Interviewer: What is the target?

Designer: A type III secretion system chaperone from Methylobacterium, or possibly one domain of it. Every structure and binding outcome here comes from computation, not measurement.

Interviewer: The target sequence is MERVLEEIMSQIGPMDDDIQTVLRMTDGRWIVRFGEIDVEVEHDPATNRLMFSTLIAPVPPGRAAEVLEALLLYAMAWRETGGVRMALNGPGGAVVQMADVFAPDADARTVVTVARNLAGRVPFWHDFLVAQSQAAGAPQAGAPGSFAFETMIRG

The starting design, a 68-residue minibinder, is SDSNEIIRYLIKILFYDLEELMKDKNSSKKSIERLIKIIIYILSNYPDEDFEKIKKYLEKLLEEVKKQ

Predicted starting complex, target first:
Amino acid sequence: MERVLEEIMSQIGPMDDDIQTVLRMTDGRWIVRFGEIDVEVEHDPATNRLMFSTLIAPVPPGRAAEVLEALLLYAMAWRETGGVRMALNGPGGAVVQMADVFAPDADARTVVTVARNLAGRVPFWHDFLVAQSQAAGAPQAGAPGSFAFETMIRG
Amino acid sequence: SDSNEIIRYLIKILFYDLEELMKDKNSSKKSIERLIKIIIYILSNYPDEDFEKIKKYLEKLLEEVKKQ
Repeated sequence: MERVLEEIMSQIGPMDDDIQTVLRMTDGRWIVRFGEIDVEVEHDPATNRLMFSTLIAPVPPGRAAEVLEALLLYAMAWRETGGVRMALNGPGGAVVQMADVFAPDADARTVVTVARNLAGRVPFWHDFLVAQSQAAGAPQAGAPGSFAFETMIRG
Repeated sequence: SDSNEIIRYLIKILFYDLEELMKDKNSSKKSIERLIKIIIYILSNYPDEDFEKIKKYLEKLLEEVKKQ
């Protein structure tokens, strides 16, 4: 229901300090903006699910096989990531991170939680993809590292 | 070597997911155990000294989670 989603989306801005803007697009999609990261939200009437997505970055052409393998390995953890799916938005296209919830089960807190979880992963996926496209050059500054992971590698 | 560098980034992302799962009060012990086991499995397929250190850390963490 378009009105129910409108009510939900009107509530979420104040619920999270990192949400800068909530926008409705002319085509009926919604954008939840966390800083520079946009999470798209759309109701799919065929499945009655809210669909969440983030666009990450193009697959580097010289490293496509390795990147795609890593994305498929990540899919092994689909249950533990809350059902996050990685996909391409077309042949030779960009990596998209996706999630969904059953629309009748969704409320404003659910929408914020799912959107924030997707947004939180974007810097890590972005660094992953940028590093592969810049394999001959120095890595760029990127996502915050896991403290435990960085400590183990360095120490 | 190059494959291991890609896997290193993948493991960083999976550690982010693990930390989020462990912070979530609604997470089950079994979910945390499964994710740890998945990470260990991935690392076991790639010979690397750093990956062995990470595996040892995760094996200790898995035992701690099982005791809870």

Where does it sit?

Designer: On a mostly helical surface, where the target's L73, Y74, F124, W125, F128, F149 and M152 offer nonpolar contact among charged residues such as E66, E80 and R121. The binder's first helix supplies most contacts. Its second lies by the target's M76 to E80, and its third by M152. This design is our initial reference, and each substitution is made on the current reference and compared with it.

Interviewer: Say what I11V with Y57K does to the interaction.

Designer: Nothing notable; the predicted interaction holds and the reference stays. In the binder's first helix, the smaller V11 still reaches the target's F149. In the third, K57 keeps tyrosine's contact with M152, adding a hydrogen bond to its backbone and a contact with G155, without evident benefit.

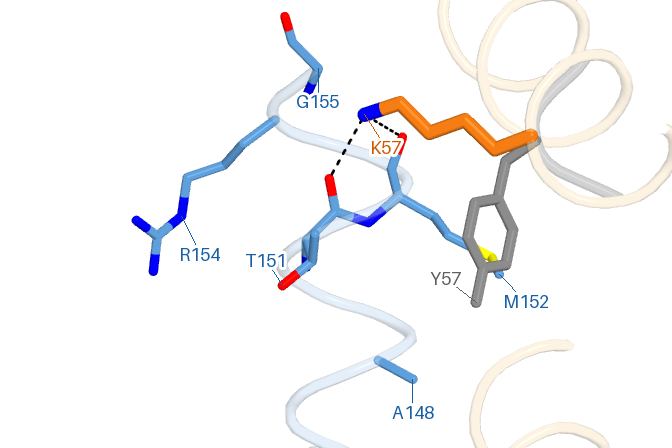
Y57K near the target's M152 and G155, with the old side chain gray, the new one orange and target residues blue. These views use one predicted model apiece and draw its polar contacts as dashes; the description keeps to bonds found in a majority of the models.

Interviewer: Is L35F harmful or helpful?

Designer: Very harmful, the prediction says. L35, in the second helix, rests against the target's E80, and phenylalanine touches A77 as well. The added contact doesn't explain the loss, though the rigid ring may fit poorly where leucine sits comfortably.

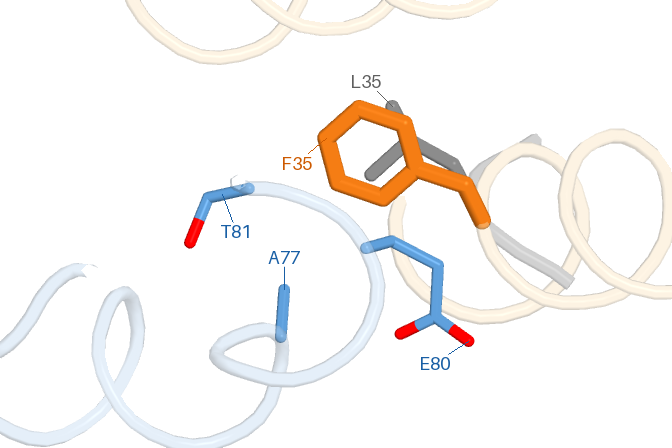
L35F beside the target's A77, E80 and T81.

Interviewer: Rate I13S with K53I as positive, negative or null for affinity.

Designer: Negative, as predicted. I13 nestles among the target's aromatic Y74, F124, W125 and F128, and small, polar serine keeps only F124 and W125. The binder's Y16 also loses G120 and R121. Position 53, in the third helix, goes from grazing M152 to no stable contact. I suspect the underfilled aromatic pocket, but the pair isn't separated.

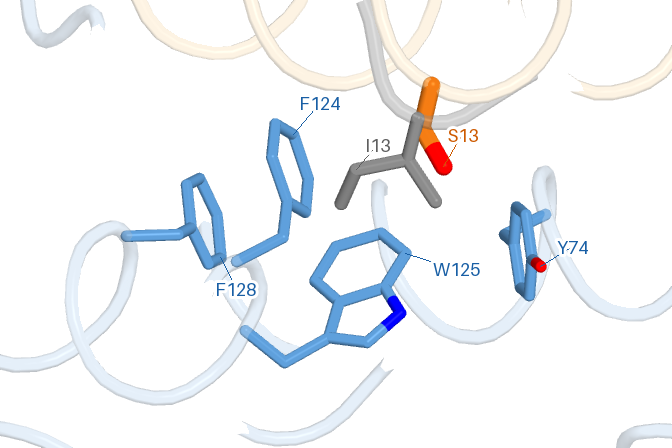
I13S among the target's Y74, F124, W125 and F128.

Interviewer: Is I38Y likely to strengthen binding?

Designer: Yes, it is predicted to, and this becomes the reference. Isoleucine in the second helix touches the target's M76 and A77. Tyrosine keeps both, reaches L73 and hydrogen-bonds to its backbone. The longer side chain seems to suit a nonpolar patch with a polar anchor within reach.

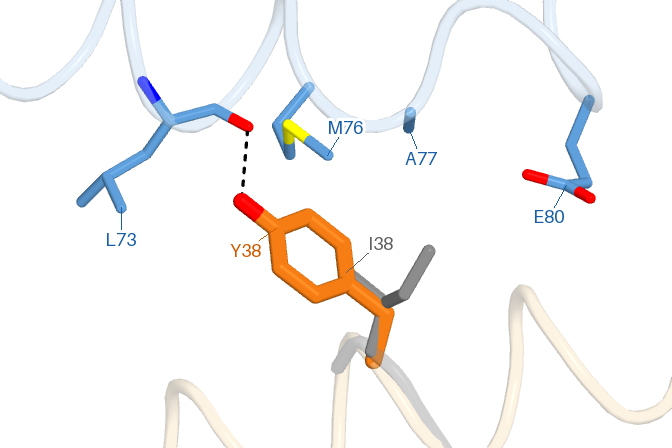
I38Y beside the target's L73, M76, A77 and E80.

Interviewer: What does D17Q do to the interaction?

Designer: It loosens the modelled interaction. The binder's D17 hydrogen-bonds to the target's Y74 and forms a salt bridge with R121. Longer, neutral glutamine hydrogen-bonds to R121 and the E80 backbone, but gives up Y74 and the charge pairing. Those new bonds seem a poor substitute for a short acid that serves both partners.

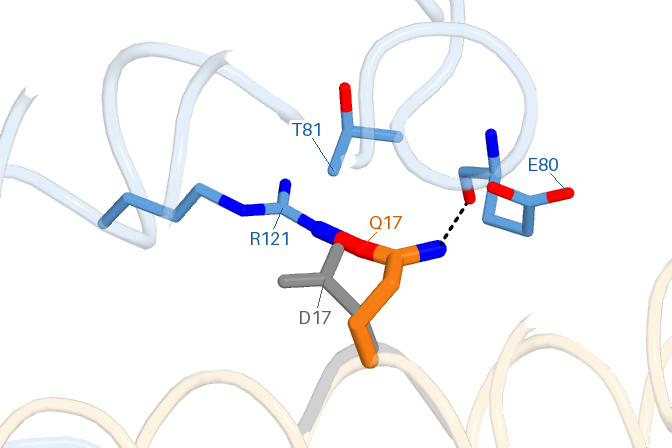
D17Q near the target's E80, T81 and R121, with the old binder laid onto the new pose.

Interviewer: Does Y38F harm or help?

Designer: It harms predicted binding. Phenylalanine still touches the target's L73, M76 and A77, but cannot hydrogen-bond to the L73 backbone. Only the hydroxyl is removed, which suggests that this bond is much of tyrosine's value.

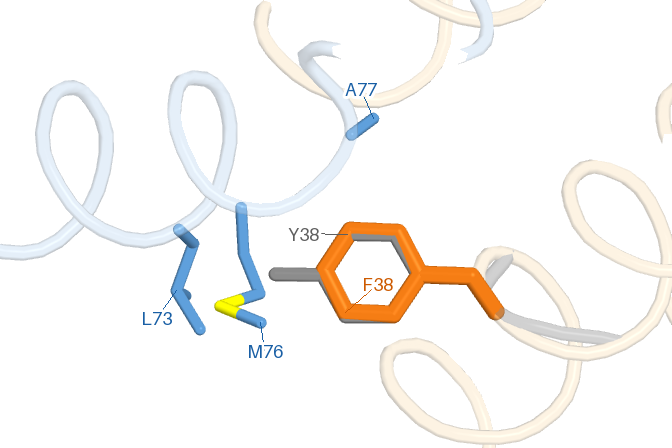
Y38F by the target's L73, M76 and A77, with the old binder laid onto the new pose.

Interviewer: How do you rate D2A with E5D for affinity?

Designer: Positive, by prediction, so both join Y38 in the reference. At the binder's N-terminus, D2 has a backbone hydrogen bond to the target's R63; A2 instead touches E66 and bonds through its backbone to E69. E5 only brushes A131 and Q132, whereas D5 forms a salt bridge with R63. The binder's S3 also gains hydrogen bonds to R63 and E66. Removing an acid near two glutamates may help this end settle, but neither substitution can take the credit alone.

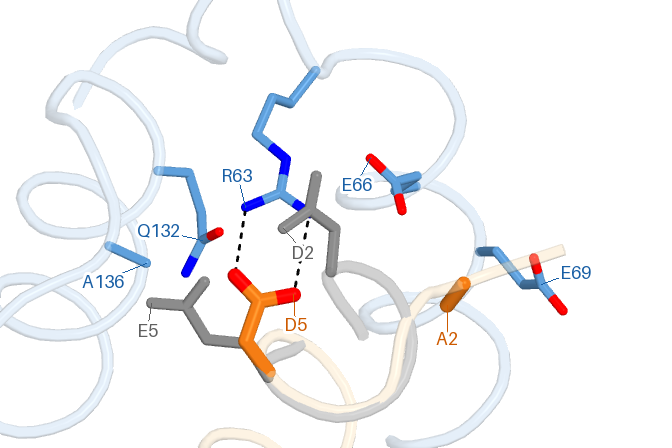
D2A and E5D near the target's R63, E66 and E69, with the old binder laid onto the new pose.

Interviewer: Is I6V with K12V likely to strengthen binding?

Designer: No, the prediction is neutral, and the reference stays. In the first helix, V6 keeps the target's E66 and F128 but loses R63, V67 and Q132. V12 keeps F149 and gains F124, while giving up lysine's salt bridge with E150. That bridge looks dispensable, unless the new nonpolar contact compensates.

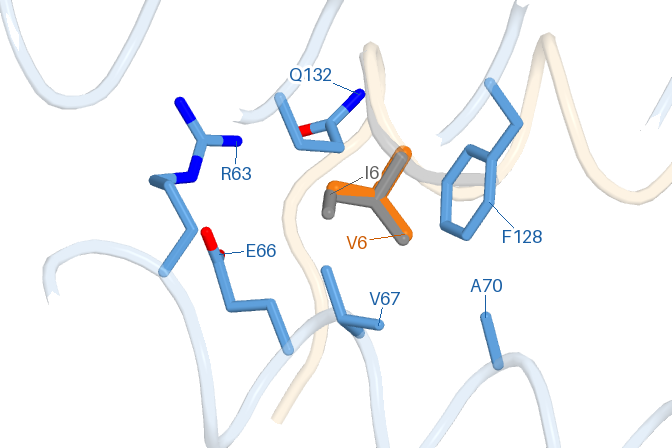
I6V near the target's R63, E66, V67, F128 and Q132.

Interviewer: Say what S3K with L14M does.

Designer: It loosens the interaction in the model. K3 trades serine's hydrogen bonds to the target's R63 and E66 for a salt bridge with E69, and the neighboring A2 and D5 lose their bonds to E69 and R63. M14, in the first helix, touches Y74 just as leucine does, so the visible damage centers on the N-terminus.

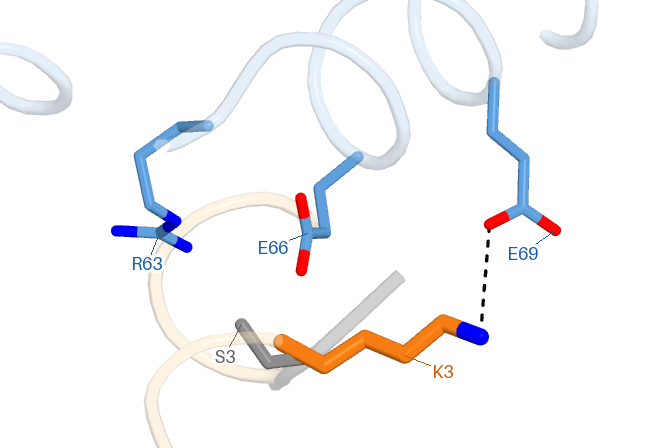
S3K beside the target's R63, E66 and E69.

Interviewer: Is I11M with Y57F harmful or helpful?

Designer: Neither, computationally, so neither is kept. M11 still meets the target's F149, and F57 still meets M152. Unlike the hydroxyl of the binder's Y38, that of Y57 has no hydrogen bond to the target to lose.

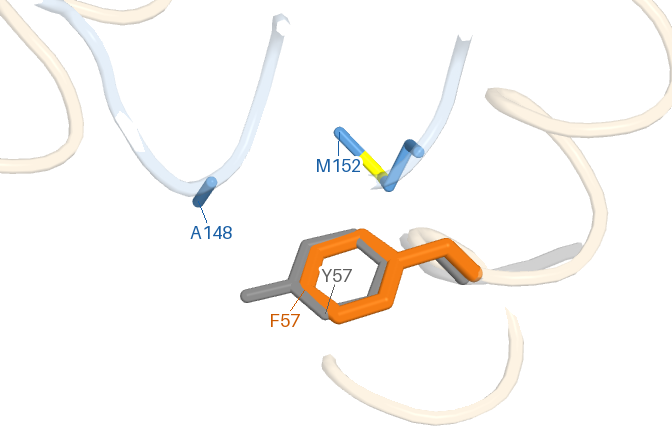
Y57F near the target's A148 and M152.

Interviewer: Rate I6V by itself.

Designer: Null for predicted affinity, leaving the reference unchanged. Valine again holds the target's E66 and F128 while letting go of R63, V67 and Q132. Isoleucine's extra reach apparently adds little.

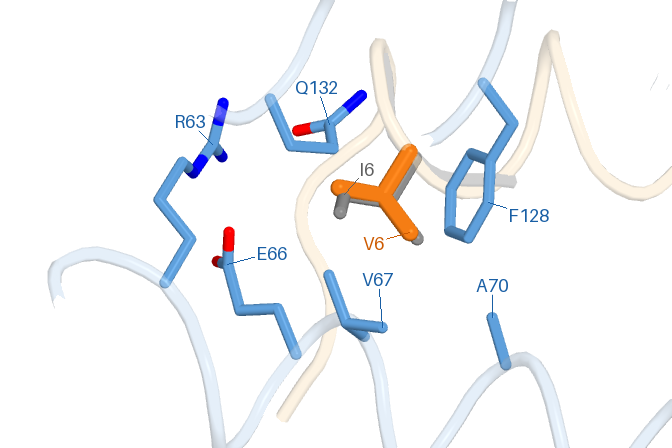
I6V alone, with the target's R63, E66, V67, F128 and Q132.

Interviewer: Are R8Y and F15Y together likely to strengthen binding?

Designer: No, they are expected to be neutral and aren't carried forward. Both lie in the first helix. Y8 settles against the target's F149, which arginine only skims. Y15 keeps F149 but loses S146 and M152, and the binder's E19 loses its hydrogen bond to S146. Gain and loss may cancel, or both may be minor.

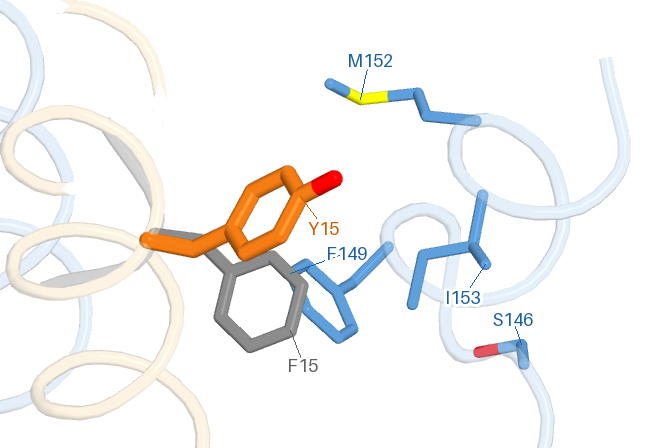
F15Y near the target's S146, F149, M152 and I153.

Interviewer: What does S3K do on its own?

Designer: It loosens the predicted interaction, so L14M isn't needed to explain the earlier loss. Lysine again pairs with the target's E69, while the hydrogen bonds of the binder's S3 and A2 and the salt bridge of D5 disappear. One new charge pair seems not to repay a disrupted network.

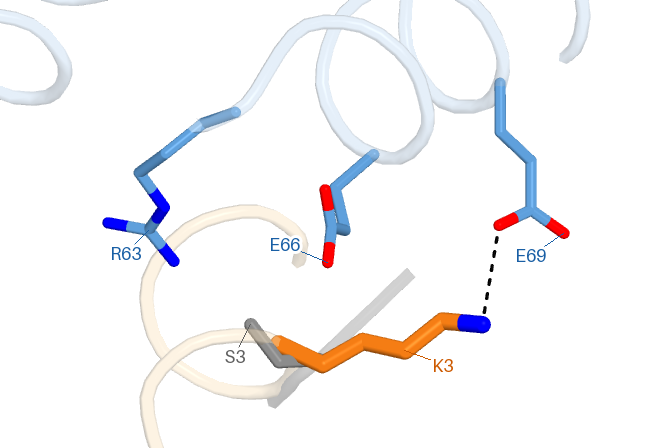
S3K alone, with the target's R63, E66 and E69.

Interviewer: Is L10G with L35M harmful or helpful?

Designer: Severely harmful to modelled binding. The binder's L10 lies against the target's L73 and Y74; glycine loses both and also tends to destabilize helices. M35 touches A77 as well as E80, as phenylalanine does in the poorly faring L35F design, so either substitution could be costly.

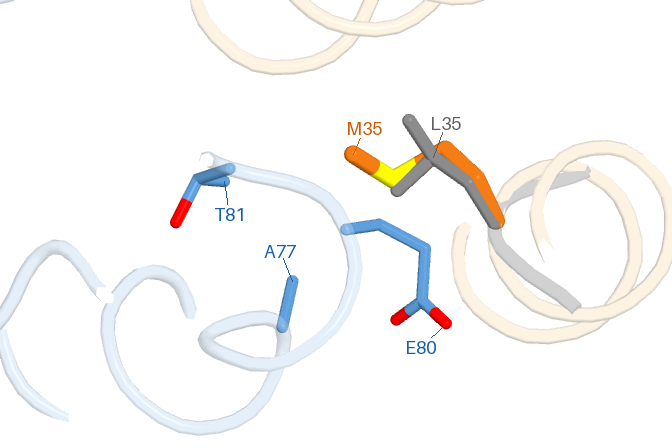
L35M beside the target's A77, E80 and T81.

Interviewer: Positive, negative or null for I13V with Y38L?

Designer: Negative for expected affinity. V13 retains isoleucine's contacts with the target's Y74, R121, F124 and W125. L38 keeps M76 and A77 but loses L73 and the backbone hydrogen bond. That echoes Y38F, although the smaller valine may contribute.

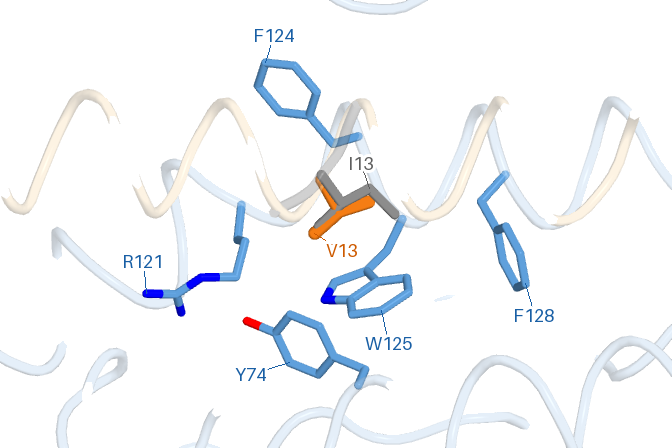
I13V among the target's Y74, R121, F124, W125 and F128.

Interviewer: Is D5Q with L35T likely to strengthen binding?

Designer: No, it is predicted to weaken it greatly. Neutral Q5 loses the salt bridge with the target's R63, and short, polar T35 hardly reaches E80. Their shares are unknown, but larger, more flexible and smaller replacements for L35 all appear in much poorer designs, hinting that leucine's particular shape matters.

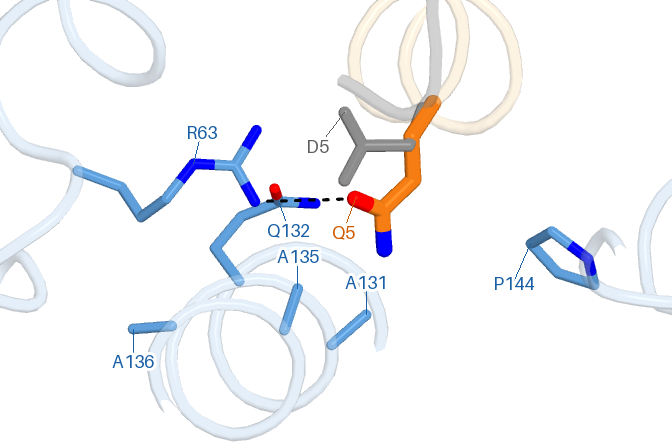
D5Q near the target's R63, A131 and Q132.

Interviewer: Say what S31R with Y57H does to the interaction.

Designer: The computed interaction holds about level, and the reference stays. In the second helix, S31 scarcely meets the target's E80, while arginine lies against it and hydrogen-bonds to the backbones of R79 and E80. H57 keeps M152 and bonds to its backbone. These extra bonds may do little more than replace bonds to water.

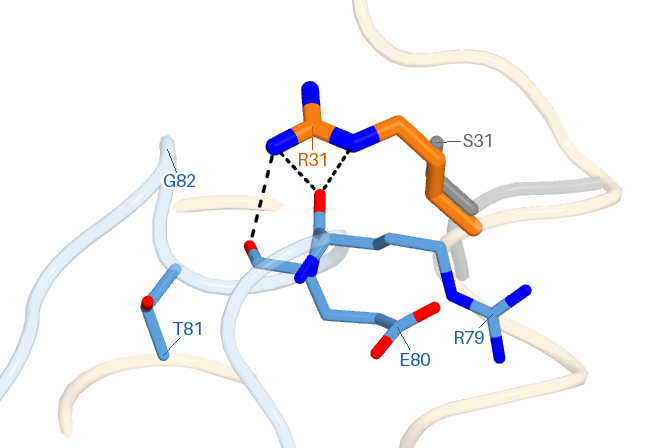
S31R beside the target's R79, E80, T81 and G82.

Interviewer: Which design is best overall?

Designer: The one carrying D2A, E5D and I38Y, with a confidently modelled interface and far better predicted binding than the start: SASNDIIRYLIKILFYDLEELMKDKNSSKKSIERLIKYIIYILSNYPDEDFEKIKKYLEKLLEEVKKQ

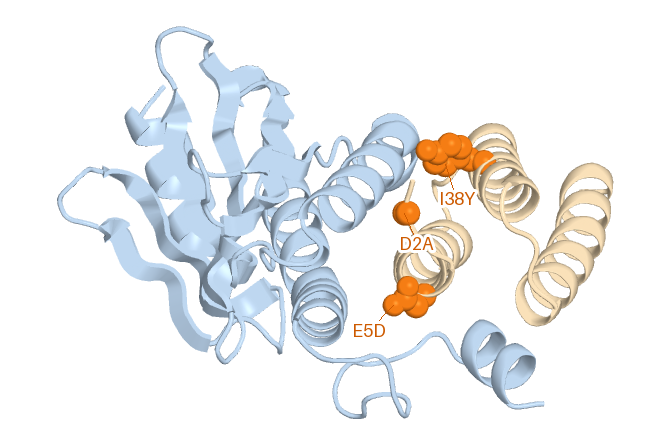
The final complex, with the target pale blue, the binder pale orange and side chains that differ from the start as orange spheres.

Interviewer: What does this target want from a binder?

Designer: The predictions favor tyrosine at binder position 38, bonding to the target's L73 backbone, aspartate at 17 between Y74 and R121, and leucine at 35 against E80. At the N-terminus they favor A2, S3 and D5 together, engaging R63, E66 and E69. Paired substitutions suggest keeping substantial nonpolar side chains at 10 and 13, against L73, Y74 and the aromatic pocket.

Position 6 accepts valine, and 8, 11, 12, 15, 31 and 57 tolerate the changes tried in pairs. The predictions argue against lysine at 3, neutralizing D17, replacing L35 or removing the Y38 hydroxyl, and against assuming that an added contact improves a design.